An aspartate on a helix of the target, an enamine/imine deaminase from Pseudomonadota, offered its carboxylate to the CDR2 loop of the starting nanobody. Beside it lay a largely hydrophobic patch, and farther along were basic residues within reach of CDR3.

Target sequence: MEIKRFLIEDQMKPVSHYCHSVRAGELIWVSGIVGMTADGHIPEDTKSQFDIALDAMDVCLRAAGGRPHTVTKVQIFLTDISERGLINPAREVYFGEHRPASTLVEVSALVDPRMKVEIECMGIAV

Starting nanobody: QVQLQESGGGLVQAGGSLRLSCAASERTFYPYYMGWYRQAPGKEREFVATISLFGTTKYADSVKGRFTISRDNAKNTVYLQMNSLKPEDTAVYYCAAIDIREGGLEYYWGQGTQVTVSS

Folding the sequences together gives this model.
Amino acid sequence: MEIKRFLIEDQMKPVSHYCHSVRAGELIWVSGIVGMTADGHIPEDTKSQFDIALDAMDVCLRAAGGRPHTVTKVQIFLTDISERGLINPAREVYFGEHRPASTLVEVSALVDPRMKVEIECMGIAV
Amino acid sequence: QVQLQESGGGLVQAGGSLRLSCAASERTFYPYYMGWYRQAPGKEREFVATISLFGTTKYADSVKGRFTISRDNAKNTVYLQMNSLKPEDTAVYYCAAIDIREGGLEYYWGQGTQVTVSS
């Protein structure tokens, strides 16, 4: 079984995200992604950070052959669980009727104190 | 195959404004990025703006501060608000849907709409 590694960097204009994914056969893993733009900007609010992270997750998933409806598991890490309602609209738009297995938890910190959310996923290539 | 239809082009005086629209005809198509490109006579098609599914935007330096891209996912439509237009903005403007695939980007193009800015 071949393992392929995808590194998305700012070489693929007009797409501008940094993320990694791995594919083994048809299985895809997307690395945890935080709400930081390619140029290092981090919005202050959780909703804006989540929108950035979800866009980047989608890019890395698609580059490995996945699609929103082929995501099997999503994990979301918040620094403040009381804010979980702020990210629900984007989750509903992205996944629609294709609801993945999901874990959403609070963590004490992410790698930078400004970061409020991180997301990762697993999926199937199509 | 997705079909893209631009509208809103026309003739405008320098300093004026136009709003371009691009409707996608296939509801089940969900390209990650939508964008606008333009082509003046005798020149290569050039990047103007893109917008991600959730609203992250990128602009060519020549249009920053004057042009705004937006999208309405319920209508499968992307817009380009063009303010403070200059004669240099004269071109055919093309809507693009950009899909990310293994090995690179795949572009789907509209037919184009003419924008002419007179001095």

All structures and binding outcomes described here were computed, and none was measured. Numbering is sequential along each chain and follows no antibody scheme. Each candidate was made from, and compared with, the incumbent, the best design up to that point.

## Candidate 1: Y32L + T50F + E102Y

Y32L + T50F + E102Y was predicted to be highly deleterious. In the starting binder, Y32 lay against target D58 and T50 against target P14, while E102 formed salt bridges with target K4 and R23 and rested on F6. The candidate could not be placed reliably. Losing the charge pairs was a plausible cost, but the substitutions could not be judged separately.

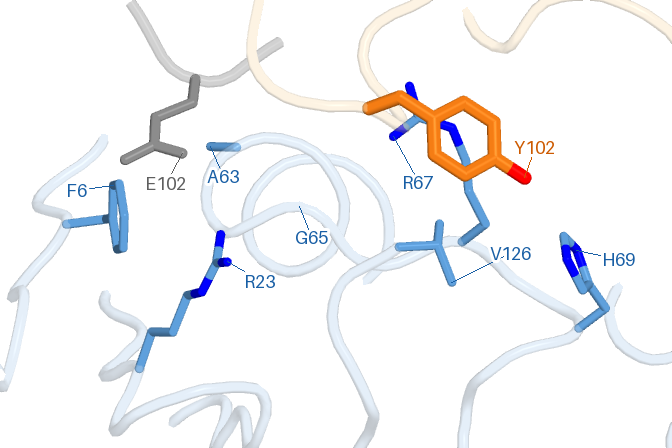
E102Y laid onto the earlier design's pose, with the old side chain gray, the new one orange and target residues, including F6, R23 and R67, blue. Only one of the repeated predictions is pictured each time, with dashes for its possible hydrogen bonds; only those that persist from model to model count as bonds in the text.

## Candidate 2: L105N

L105N scored far below the incumbent. The CDR3 leucine had covered M12, P14 and V15 of the target, and no dependable binding geometry emerged without it. Asparagine is similar in size but polar, so these nonpolar side chains probably gave its amide little in return for shedding water.

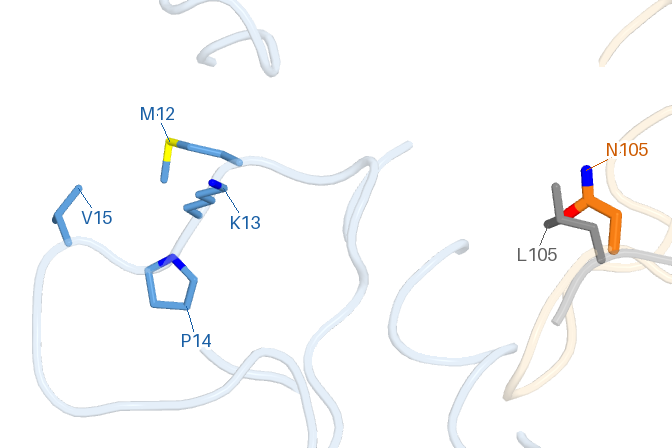
L105N beside target M12, P14 and V15.

## Candidate 3: Y32S

Y32S was predicted to be beneficial and became the incumbent. The CDR1 tyrosine had only leaned on target D58, whereas serine hydrogen-bonded to both D58 and R62. A short hydroxyl side chain apparently suited this charged surface better. Elsewhere, binder L53 gained a backbone hydrogen bond to the helical aspartate, target D55, while binder Y33 lost touch with target V15 and H17, and binder T50 with target P14.

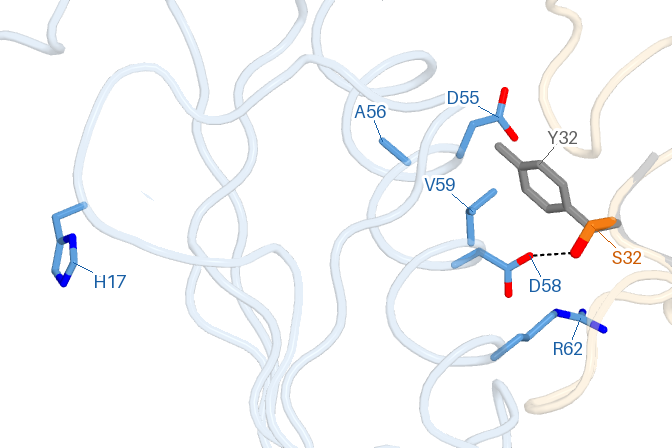
Y32S with target D55, D58, V59 and R62.

## Candidate 4: F54L + I100D + R101Q

F54L + I100D + R101Q was predicted to weaken binding greatly. Binder F54 had nestled among target D51, L54, D55, A90, V93 and Y94, and binder I100 against target V59, R62 and A63. Binder R101 had sat near the like charge of target R67. The new pose was uncertain, and any relief of repulsion may have been outweighed by disturbing either hydrophobic contact.

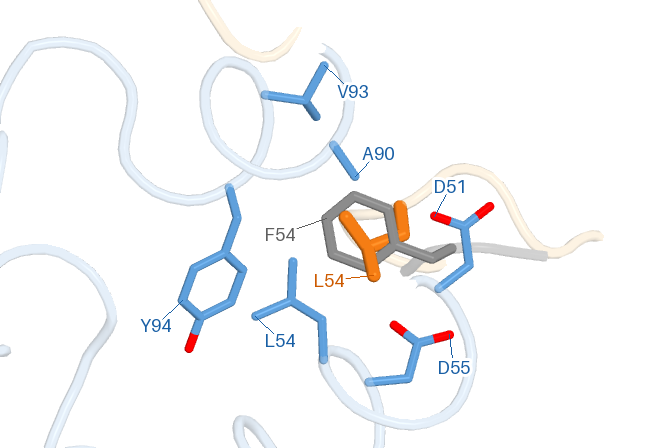
F54L among target L54, A90, V93 and Y94.

## Candidate 5: F54L

F54L alone scored below the incumbent. Leucine reached the same target residues as phenylalanine, but the backbone hydrogen bonds from binder positions 53 and 54 to target D55 disappeared. The ring may have both filled the patch and positioned the loop. The penalty was smaller than in candidate 4, suggesting that I100D, R101Q or both had added to that loss.

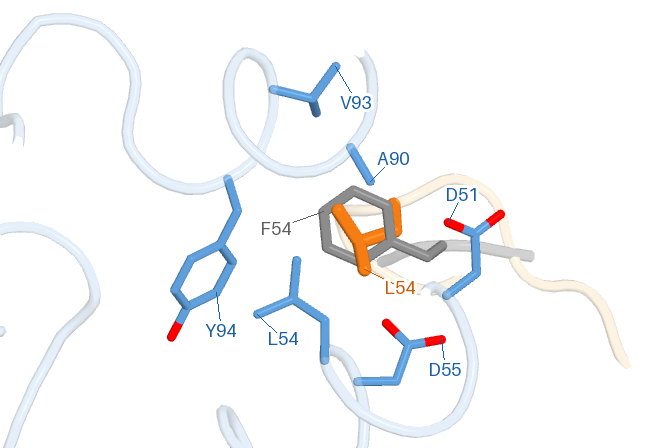
F54L with target D51, L54, D55 and Y94.

## Candidate 6: R101H

R101H was predicted to be neutral and was not kept. Histidine removed the positive charge near target R67 but only grazed that residue, R62 and A63. Binder Y30 also gained contact with target Y94. The neighbouring like charges therefore seemed to have cost little.

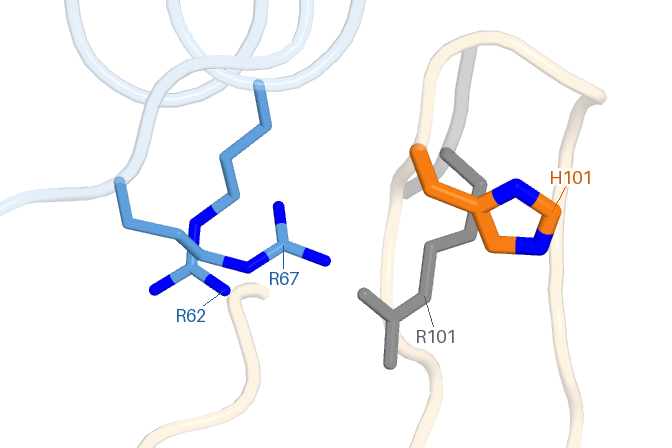
R101H near target R62 and R67.

## Candidate 7: F54W

F54W was predicted to be severely damaging. Phenylalanine had fitted between the target's helical residues around L54 and Y94, but the tryptophan variant had no trustworthy placement. Aromatic character alone was evidently insufficient, and the larger ring system probably exceeded the available room.

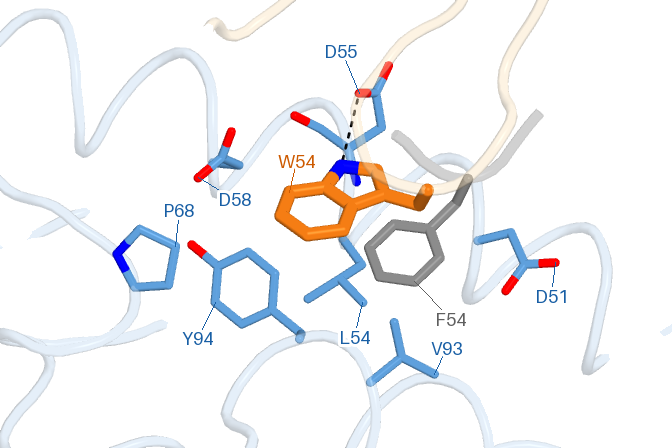
F54W among target L54, D55, V93 and Y94.

## Candidate 8: Y30E + S32Q + L53H

Y30E + S32Q + L53H scored far below the incumbent. Binder Y30 had made a backbone hydrogen bond to target R62, and binder S32 had bonded to target D58 and R62. Binder L53 had touched target Y94 while its backbone engaged D55. With both CDR1 and CDR2 altered and no reliable model of the complex, the loss could not be assigned to one substitution.

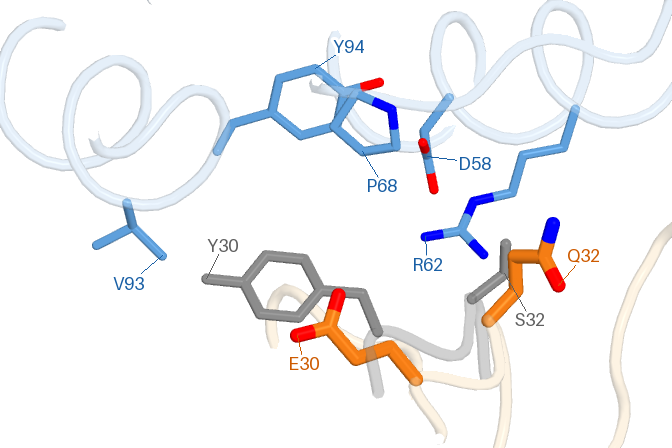
S32Q and Y30E near target D58, R62 and Y94.

## Candidate 9: F54K

F54K was predicted to be strongly deleterious. No convincing pose replaced the one in which phenylalanine met target L54, A90, V93 and Y94. Although target D51 and D55 might seem to invite a lysine, the patch between them and those residues was largely nonpolar, and burying a charge there was probably costly.

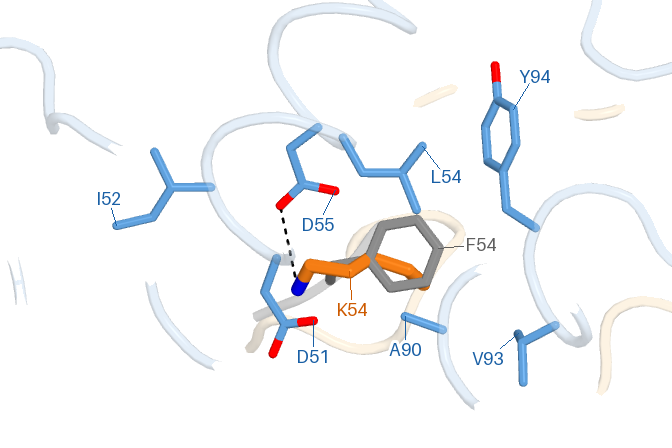
F54K with target D51, L54, D55, A90 and Y94.

## Candidate 10: S52A

S52A was predicted to strengthen binding and was carried forward. Alanine gave up the serine's hydrogen bond to target D55 and simply rested against it. In exchange, binder G55 and T56 gained backbone hydrogen bonds to that aspartate, and T56 also packed against it. Removing the hydroxyl appeared to let the loop close more fully around the carboxylate.

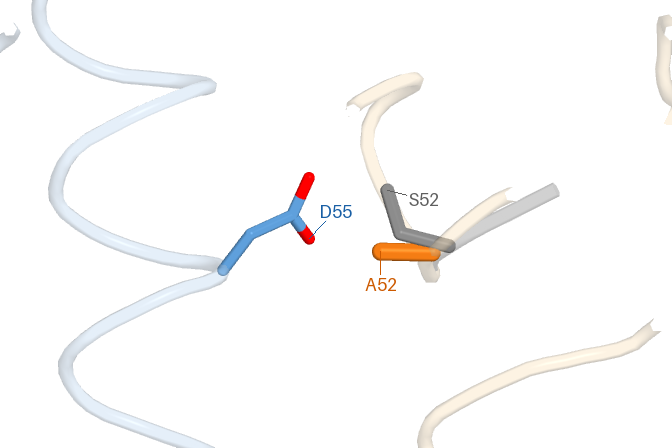
S52A beside target D55.

## Candidate 11: A52N

A52N scored far below the new incumbent. Alanine had sat directly against target D55, and the asparagine variant could not be positioned with confidence. Its amide may have disrupted the backbone bonds around the carboxylate in this setting, though no modelled contacts confirmed that.

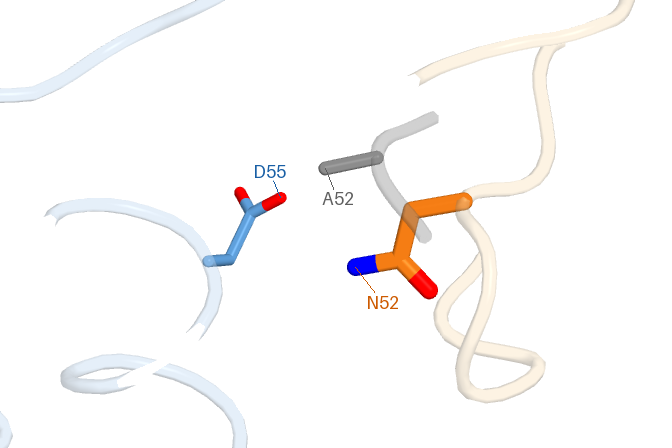
A52N beside target D55.

## Candidate 12: F54Y + G55H + T56V

F54Y + G55H + T56V was predicted to be very damaging. All the replaced binder residues had made backbone hydrogen bonds to target D55, and T56 had also bonded through its side chain. Valine lacked that hydroxyl, histidine restricted a flexible turn, and tyrosine brought a polar group toward the hydrophobic patch. Any of these could have mattered, and the pose remained unresolved.

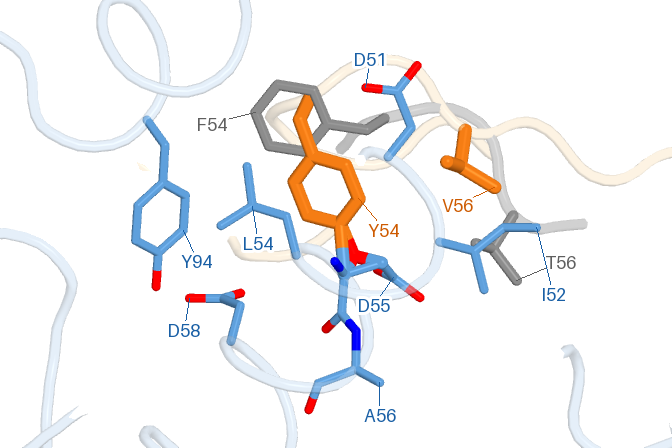
F54Y and T56V with target D51, L54, D55 and Y94.

## Candidate 13: P31D + Y33A + A52Y

P31D + Y33A + A52Y was predicted to be advantageous and became the incumbent. Binder D31 made a backbone hydrogen bond to target R62, which proline had only brushed. Binder A33 lost the former tyrosine's contact with target V59, while Y52 now lay against both target D55 and V59. Removing one ring may have made room for the other, although no candidate isolated that effect.

The gain came despite the loss of the binder's Y30 backbone bond and D99 salt bridge to target R62, and of its L53 contact with target Y94.

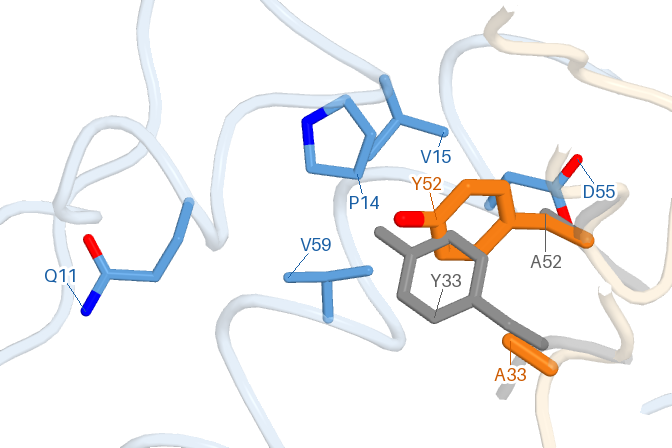
A52Y and Y33A with target P14, V15, D55 and V59.

## Candidate 14: Y52W + I100F + G104V

Y52W + I100F + G104V was predicted to weaken binding sharply. Binder W52 kept the tyrosine's contacts, reached target P14 and V15, and hydrogen-bonded to target D58 and the backbone of D55. Binder F100 still met target V59 and R62 but lost the isoleucine's contact with A63 and its backbone bond to R67. Binder position 104 made no lasting contact either way.

Binder D99 regained its salt bridge to target R62, while E102 lost its bridge to target K4. A disturbed CDR3 may have outweighed the added contacts, but the cause was not isolated.

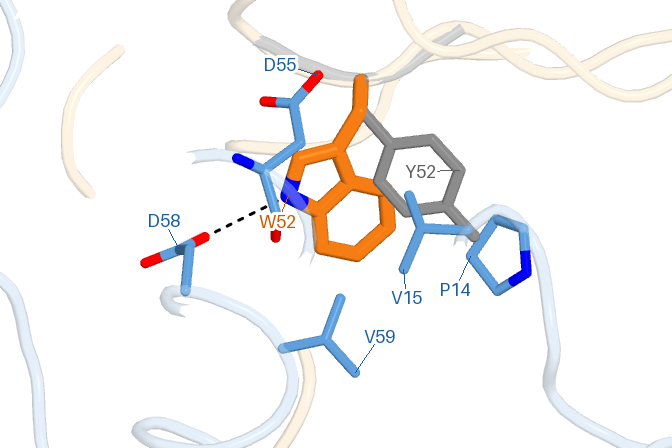
Y52W among target P14, V15, D55, D58 and V59.

## Candidate 15: Y52H

Y52H was predicted to be tolerated, scoring about level with the incumbent, and tyrosine stayed. Histidine preserved the packing against target D55 and V59 and added a hydrogen bond to D58, while binder L53 returned to target Y94. Either ring seemed adequate for this surface, and the extra contacts brought no clear predicted gain.

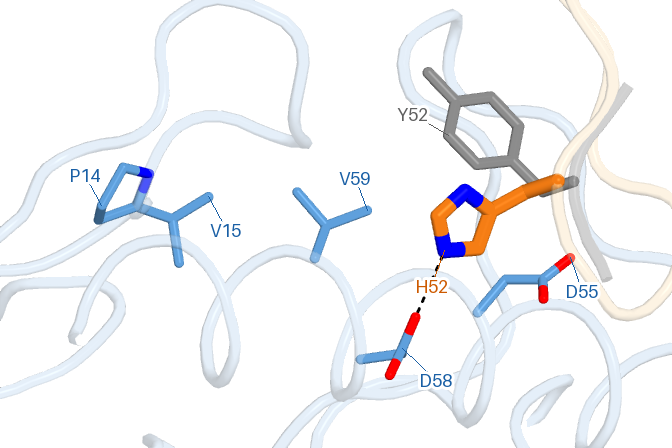
Y52H near target D55, D58 and V59.

## Candidate 16: D31F

D31F scored about the same as the incumbent and was not adopted. Phenylalanine lost the backbone bond to target R62 and scarcely reached that residue, but binder Y30 recovered its own bond there. Binder F29 also gained contact with target V93, and L53 with target D58. These exchanges may have balanced, and a negative charge at binder position 31 appeared dispensable.

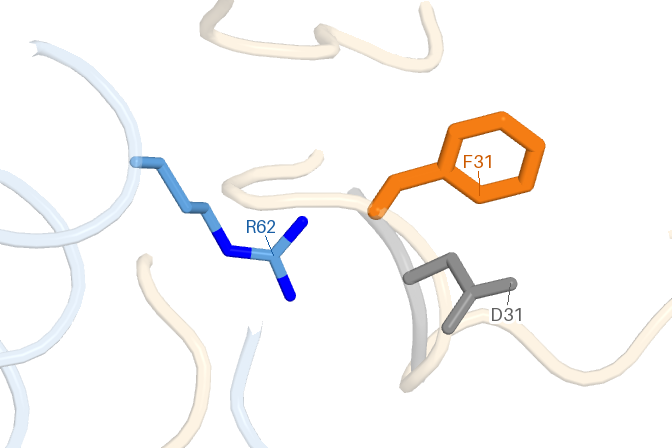
D31F beside target R62.

## Candidate 17: G55N

G55N was predicted to be neutral, leaving the incumbent unchanged. The binder's asparagine kept the backbone hydrogen bond that glycine had made to target D55. Asparagine can adopt many turn conformations typical of glycine, which may explain the tolerance.

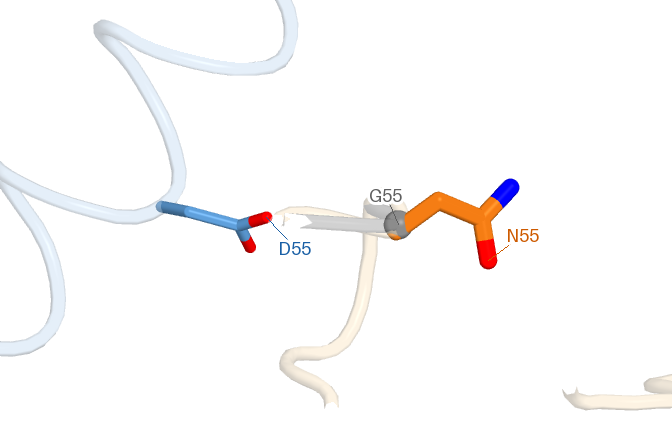
Binder G55N beside target D55.

## The resulting design

Candidate 13 was the best overall, with a confidently modelled interface, and it scored far above the start. It carried P31D + Y32S + Y33A + S52Y, the last reached by way of alanine.

Final nanobody: QVQLQESGGGLVQAGGSLRLSCAASERTFYDSAMGWYRQAPGKEREFVATIYLFGTTKYADSVKGRFTISRDNAKNTVYLQMNSLKPEDTAVYYCAAIDIREGGLEYYWGQGTQVTVSS

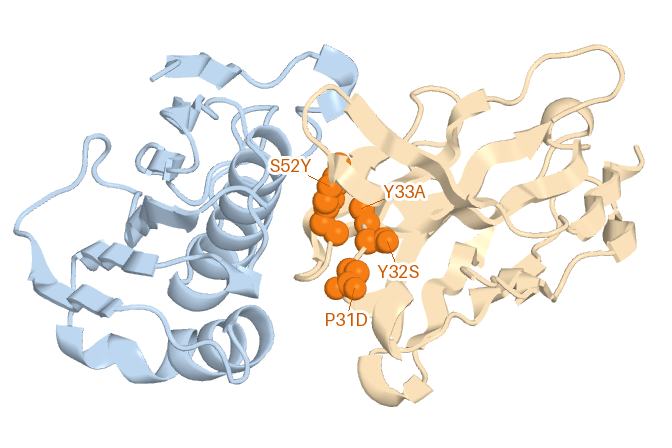
The whole final complex, with the target pale blue, the binder pale orange and side chains that differ from the start as orange spheres.

## What the predictions favored

The predictions favored a CDR2 loop wrapped around target D55, using the backbone of binder residues 53 to 56 and the hydroxyl of T56. Phenylalanine was the preferred residue at binder position 54, against target L54, A90, V93 and Y94. At binder position 52, alanine scored above serine while Y33 was present. Alongside A33, tyrosine or histidine covered target D55 and V59. Serine was favored over tyrosine at binder position 32, although its hydrogen bonds were not among the final model's contacts.

In CDR3, the best design kept hydrophobic I100 against target V59, R62 and A63, and L105 against target M12. Acidic side chains met the target's basic ones, D99 pairing with R67 and E102 with K4 and R23. Of these binder positions, only 105 was tested alone. Positions 31, 55 and 101 each tolerated a substitution.

The clearest things to avoid in the binder were a smaller aliphatic, bulkier or charged replacement for F54, and asparagine at position 105 or, with Y33 present, at position 52. Added contacts alone did not ensure stronger predicted binding, and the favored designs kept both the backbone bonds to target D55 and the hydrophobic packing on either side.